Mutating a nanobody against a tetratricopeptide repeat protein

The target is a tetratricopeptide repeat group 5 domain-containing protein from Selenomonadales, possibly one domain of it. The site is mostly helical, mixing hydrophobic and polar side chains, with a few loop residues.

Target sequence: MAASPQIINRLACQDKDGIIQYLTAAGQVQDNAAAQNQWFDDMNRVRQTLPMVLNLDELLAICEAVLTAYPKANNALFQRAIILNDKGEYQDALTIINQIYPLMTGGKKPALFLKVQLLKCLGAPVSEINDVLTELEGLG

Starting nanobody: QVQLVESGGGLVQAGGSLRLSCAASGFTFYFNIVYWYRQAPGKEREWVAAINVFYDETEYADSVKGRFTISRDNAKNTVYLQMNSLKPEDTAVYYCYVLRTREYWGQGTQVTVSA

The two are predicted to dock like this:
């Protein structure tokens, strides 16, 4: 899904503070699946422009503000795991993925793609990595 | 440790086809935009194609549009560049590229298209 107009416009203007305020507020709209999906896509689009407007620590802080208000927000936990992986904090990212994966109703394939790479970075046994790849195949 | 490894280059006659591969380790392509660049002798490096893997969004330079196709195999953490209807002007070293916290480039793979 494309970024919201609020994100597109703020990226074009290099409005760092506006992006942080918007995403922190939008991430707390927990009772609306469409809003959560849009927030997840907006976070992806901002992350893919790093470090042009925001850096990894600023993006992580958005996730942490959302999680302070809603500690079990799966989308914010997933974004935190992606960002921690980008920072090289592989075990912390893997712990989050293992925590949220059984509870996810969508996005299981992306989580397992991340898990495979986390396991490789951590030097996990090939058999463990192959088990995840087999589960990926089972999801089609 | 992030690593990008290209393969599949070679010598081909004009009108022929090649498929390049870029395999990644140390991160997953799935959350990233993956680019192909090329550099011909004596010329500046130029962008060829890109894929935003999560969204399955592809873009191509005008010079290759309709002839080149970028694709991926997410389970193998690999991106491909299918090059059809090759011309001598496609002769170059082809590079896989990702921007994350910094720029990551592969070592490149040579493609040579003979007249």
């Amino acid at each position: 899904m494309a970024a919201s107009p609020q994100i597109i416009n703020r990226l074009a203007c290099q409005d760092k503070d506006g992006i942080i305020q918007y995403l922190t507020a939008a991430g707390q709209v927990q009772d609306n699946a469409a809003a959560q999906n849009q927030w997840f896509d907006d976070m992806n689009r901002v992350r893919q422009t790093l470090p042009m407007v925001l850096n990894l620590d600023e993006l992580l802080a958005i996730c942490e503000a959302v999680l302070t208000a809603y500690p079990k927000a799966n989308n914010a936990l997933f974004q935190r795991a992606i960002i921690l992986n980008d920072k090289g904090e592989y075990q912390d990212a893997l712990t989050i993925i293992n925590q949220i994966y059984p509870l996810m109703t969508g996005g299981k394939k992306p989580a397992l793609f991340l898990k495979v790479q986390l396991l490789k970075c951590l030097g996990a046994p090939v058999s463990e990595i192959n088990d995840v790849l087999t589960e990926l195949e089972g999801l089609g | 440790q992030v690593q990008l490894v290209e393969s599949g280059g070679g010598l081909v006659q004009a009108g022929g086809s090649l498929r390049l591969s870029c395999a990644a380790s140390g991160f997953t392509f799935y959350f990233n935009i993956v680019y192909w660049y090329r550099q011909a002798p004596g010329k500046e490096r130029e962008w060829v194609a890109a894929i935003n893997v999560f969204y399955d969004e592809t873009e191509y330079a005008d010079s290759v549009k309709g002839r080149f196709t970028i694709s991926r195999d997410n389970a193998k953490n690999t991106v491909y560049l299918q090059m059809n209807s090759l011309k001598p002007e496609d002769t170059a070293v082809y590079y896989c590229y990702v921007l994350r916290t910094r720029e990551y480039w592969g070592q490149g793979t040579q493609v040579t298209v003979s007249a």

Numbering is sequential along each chain and follows no antibody scheme. All structures and outcomes here are computed, and remain plausible but untested predictions. Each candidate mutates the working design, the best nanobody so far, and is compared with it.

The first candidate combines Y30H, Y55V and L99N. Y30 in CDR1 rests on target P110 and F113, and L99 in CDR3 grazes target L50. Y55 in CDR2 lies against target M1, D41, N44 and R45, hydrogen bonding to D41 and N44. Computed binding goes down sharply. The model cannot place the nanobody reliably, and no single mutation can be blamed.

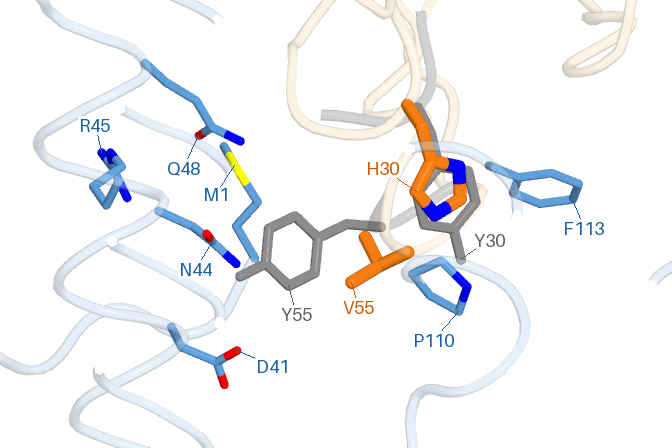
Y55V and Y30H near target D41, N44, P110 and F113, with old side chains gray, new ones orange and target residues blue. Each close-up shows one of several predicted models, with close polar atoms joined by dashes; a bond that most other predictions lack is treated as absent in the text.

G26H, I33Y and Y55H come next. In CDR1, G26 skims target Y90, Q117 and C121, while I33 leans on target Q48. This is a much poorer predicted binder. H26 and Y33 both find packing partners, but H55 holds only target M1. Losing the tyrosine's hydrogen bonds is a plausible cause.

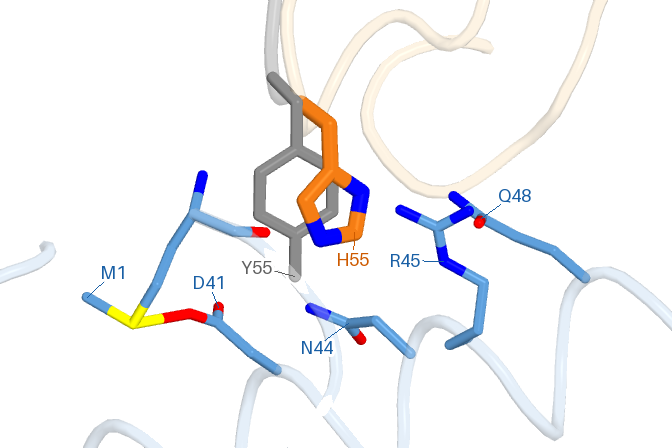
Y55H beside target M1, D41, N44 and R45.

N52D alters a CDR2 asparagine that hydrogen bonds to target Q48. The mutation is predicted to diminish binding. Aspartate keeps that bond, but binder F31 loses its backbone bond to Q48, and Y55 stops packing against target N44 and R45. A charge here may unsettle the neighboring contacts.

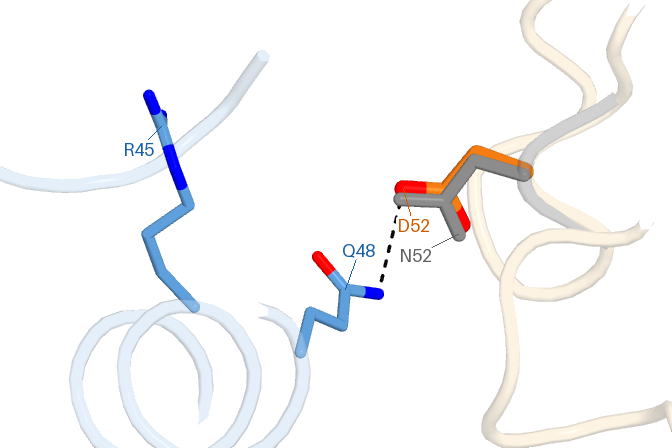
N52D with target R45 and Q48.

F27Q replaces a CDR1 ring that brushes target Q117, while Y55W enlarges the ring beside target D41 and N44. The pair is computed to be strongly unfavorable. No dependable pose emerges. Tryptophan lacks tyrosine's hydroxyl, though F27Q could also contribute.

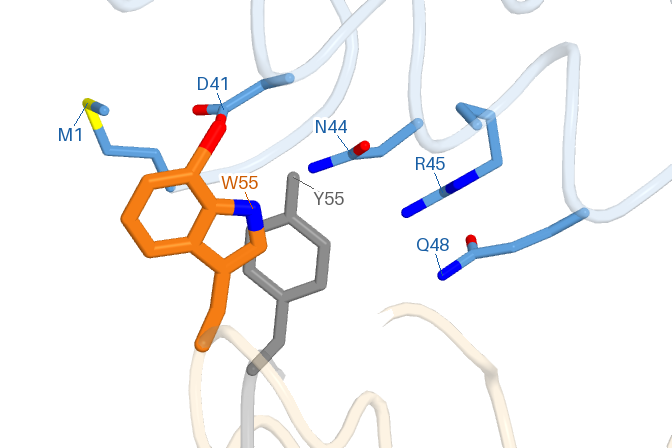
Y55W near target M1, D41, N44 and R45.

N32H changes a CDR1 residue in faint contact with target Q48. Computed binding is essentially unchanged, so the starting nanobody remains the working design. H32 hydrogen bonds to target D86, and the binder's G26 backbone to target Y90, yet the added bonds bring no evident gain.

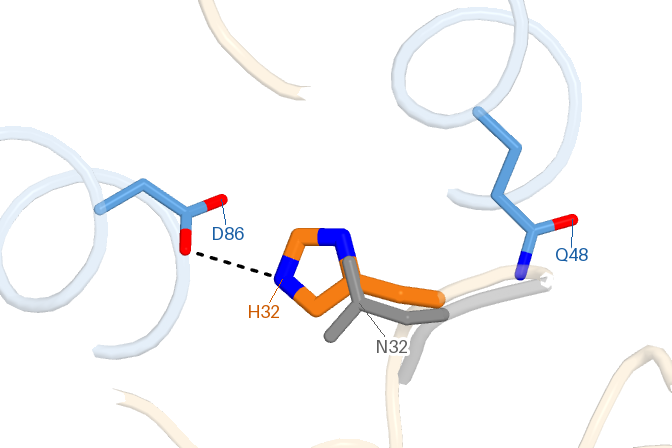
N32H with target Q48 and D86.

N32H returns alongside R100N and T101Q in CDR3, where R100 forms a salt bridge with target D86 and T101 touches target L56. This candidate is predicted to bind better and becomes the working design. H32 again bonds to D86, and N100 packs against it. The longer Q101 reaches target N55 and L56, bonding to the L56 backbone. Since N32H alone was neutral, the gain probably needs one or both CDR3 mutations.

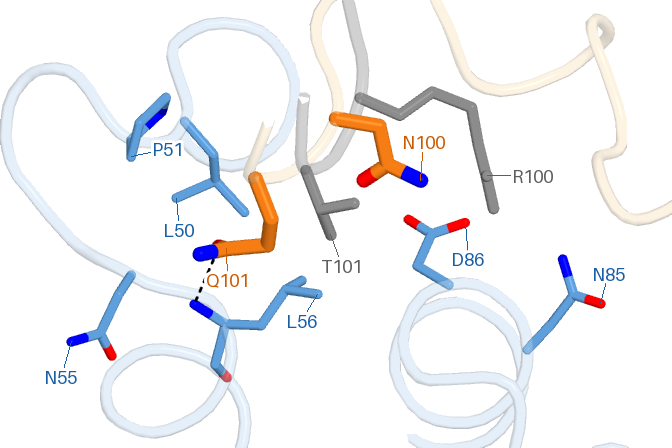
R100N and T101Q near target N55, L56 and D86.

G26V and Y55L put aliphatic side chains at the glycine whose backbone now bonds to target Y90 and the tyrosine bonded to target D41 and N44. Together they are predicted to diminish binding greatly. V26 packs against Y90, but L55, whose side chain cannot hydrogen bond, merely grazes target M1 and R45. Binder E57 also loses its salt bridge to R45, suggesting a wider loosening of CDR2.

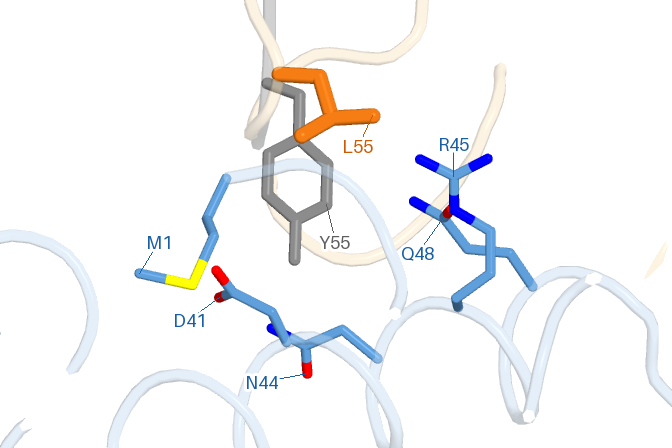
Y55L beside target M1, D41, N44 and R45.

N52K and Y55N alter two CDR2 residues that between them hydrogen bond to target Q48, D41 and N44. The result is a far poorer predicted binder. K52 brings a positive charge close to target R45, N55 scarcely reaches target M1, and the binder's E57 salt bridge disappears. Repulsion and lost reach probably both matter.

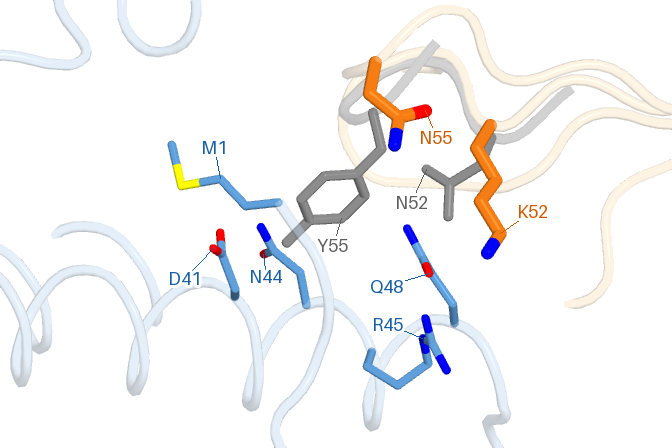
Y55N and N52K near target D41, N44, R45 and Q48.

F27L shrinks a side chain that only brushes target D86 and Q117. It is predicted to boost binding and is carried forward. L27 itself makes only light contact with target N85 and Q117. However, binder T28 now packs against target F113 and binder N100 bonds to D86, although the G26 bond to target Y90 is lost. The smaller residue may let CDR1 settle differently.

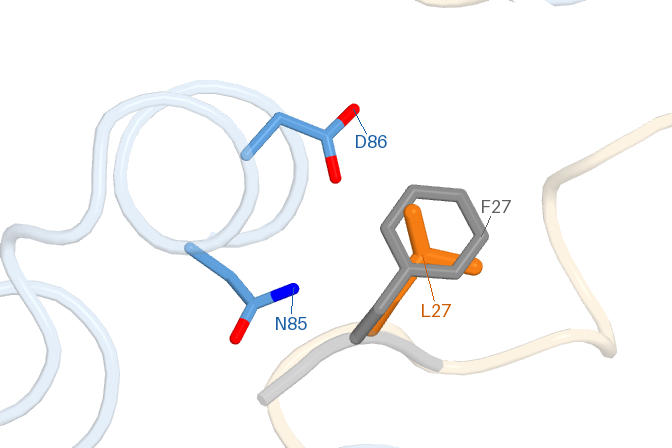
F27L with target N85 and D86.

F31L makes the same substitution further along CDR1. This ring sits among target F78, I82, P110 and L114, and the residue's backbone bonds to target R47 and Q48. Computed binding falls steeply. Leucine retains I82, L114 and the R47 bond but loses the rest, apparently being too small to fill this hydrophobic pocket.

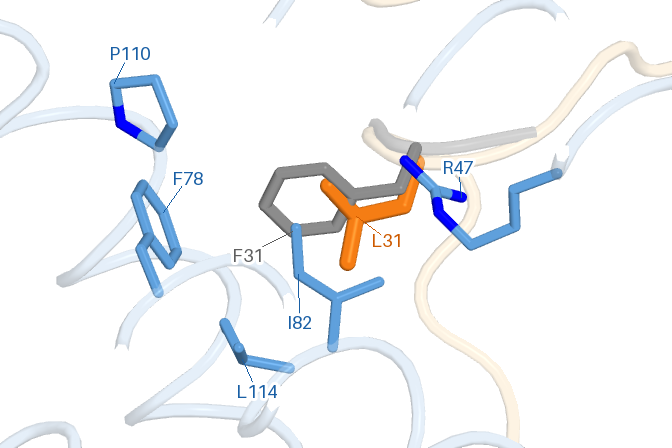
F31L among target R47, F78, I82, P110 and L114.

Y55Q alone replaces the tyrosine that spans target M1, D41, N44 and R45. This candidate is predicted to bind far worse. Glutamine bonds only to the M1 backbone, and binder E57 parts from R45. Polarity alone seems insufficient: the rigid ring probably supplies packing while positioning the hydroxyl.

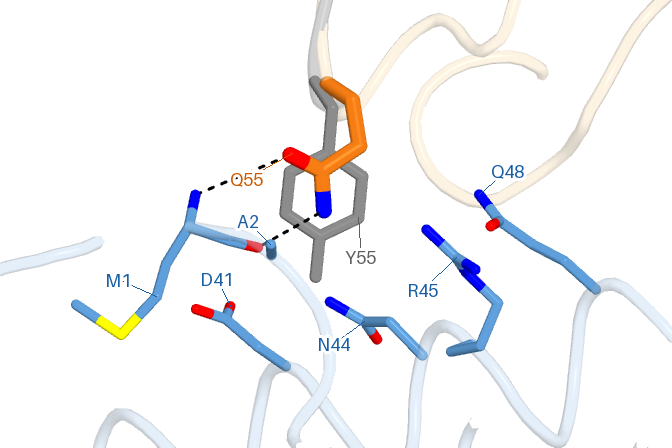
Y55Q beside target M1, D41, N44 and R45.

L99R and N100G alter CDR3, where L99 now touches target P51 and N100 bonds to target D86. The pair is computed to be favorable and joins the working design. R99 lies along target L50 and M52, while G100 makes little contact. Elsewhere, binder G26 regains its bond to target Y90, T28 bonds to target N85, and Y35 meets target L50. Glycine's flexibility may help arginine's long chain settle, but their contributions cannot be separated.

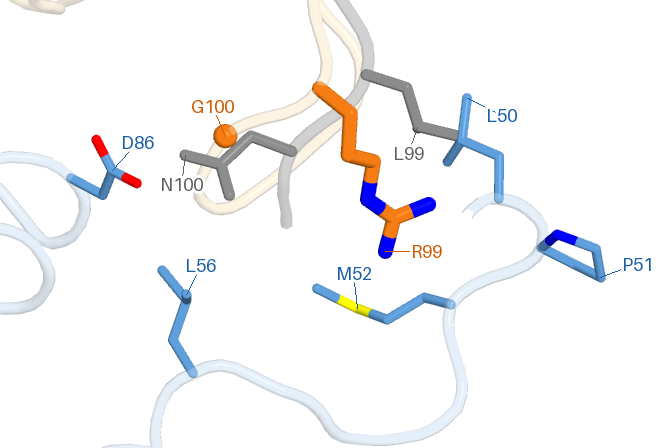
N100G and L99R near target L50, P51, M52 and D86.

G26D, I33V and Y55I change the binder's contacts with target Y90, Q48 and the D41 and N44 pair, respectively. Computed binding drops heavily. The model finds no convincing pose. Removing the tyrosine could suffice to explain this, leaving the other two mutations hard to judge.

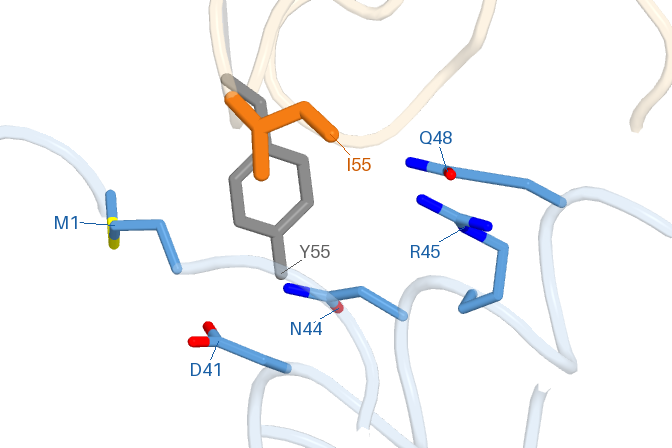
Y55I near target M1, D41, N44 and R45.

Y30W enlarges the ring on target P110 and F113, while Y97S trims a CDR3 residue that skims target L50. This is a poorer predicted binder. W30 keeps both partners and S97 has no lasting contact. Binder T28 loses its bond to target N85, and framework N77 no longer packs against target Q117. Either mutation might have shifted the fit.

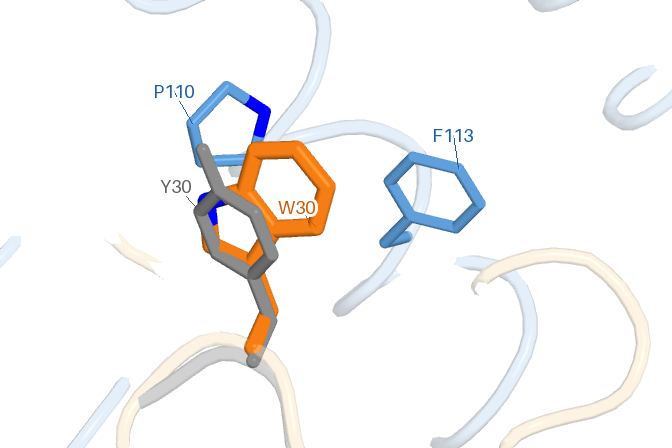
Y30W with target P110 and F113.

Y97L and R99Y replace the tyrosine skimming target L50 and the arginine lying along target L50 and M52. Computed binding holds about level, and the working design stays. L97 makes no sustained contact, while Y99 keeps L50, suggesting that a positive charge is not essential there.

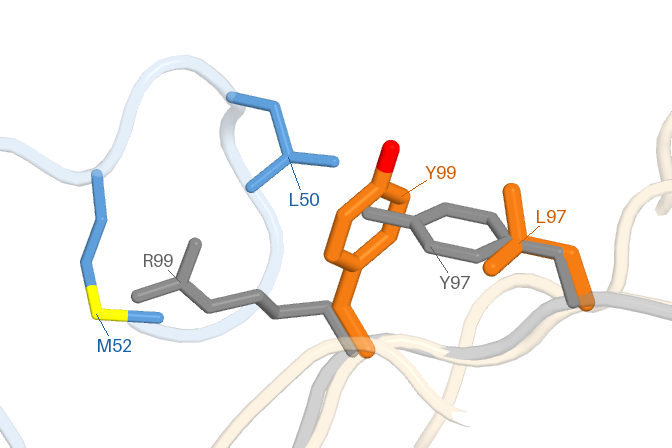
R99Y and Y97L near target L50 and M52.

F31R and Y55I replace the ring in the target's F78 and I82 pocket and the ring beside its D41 and N44. The combination is predicted to bind much worse. No reliable pose is found. Burying a charge among hydrophobic residues is probably costly, on top of losing the tyrosine.

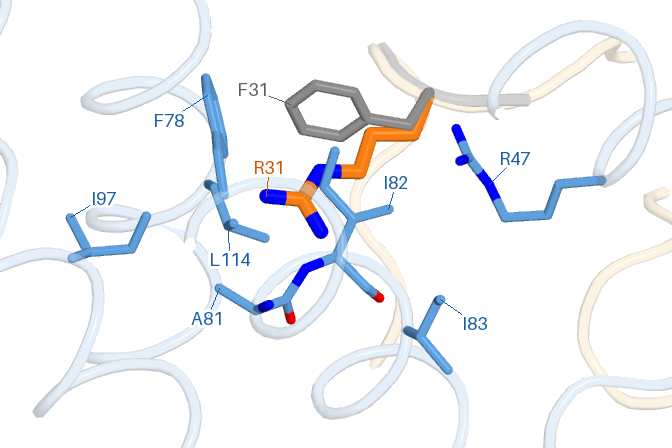
F31R laid onto the earlier design's pose, among target F78, A81, I82, I83, I97 and L114.

The best design overall carries F27L, N32H, L99R, R100G and T101Q. It is a far better predicted binder than the starting nanobody, with a confidently modelled interface.

Final nanobody: QVQLVESGGGLVQAGGSLRLSCAASGLTFYFHIVYWYRQAPGKEREWVAAINVFYDETEYADSVKGRFTISRDNAKNTVYLQMNSLKPEDTAVYYCYVRGQREYWGQGTQVTVSA

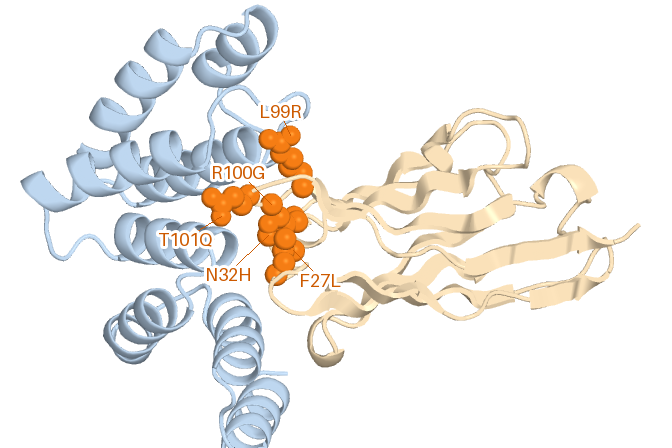
The final complex, with the target pale blue, the binder pale orange and side chains that differ from the start as orange spheres.

For this target, the predictions favor two aromatic anchors on the binder: phenylalanine at 31, filling the pocket of target F78, I82, P110 and L114, and tyrosine at 55, bonding to target D41 and N44. Around them, they favor neutral asparagine at 52 for target Q48, glutamate at 57 opposite target R45, and tyrosine at 30 on target P110 and F113. Leucine is preferred to phenylalanine at 27. In CDR3, they favor a long side chain at 99 against target L50, paired with glycine at 100, and glutamine at 101 against target L56, though these were tested only in combinations. A salt bridge to target D86 appears dispensable. The predictions argue against shrinking or charging residue 31, placing a charge at 52, or replacing Y55.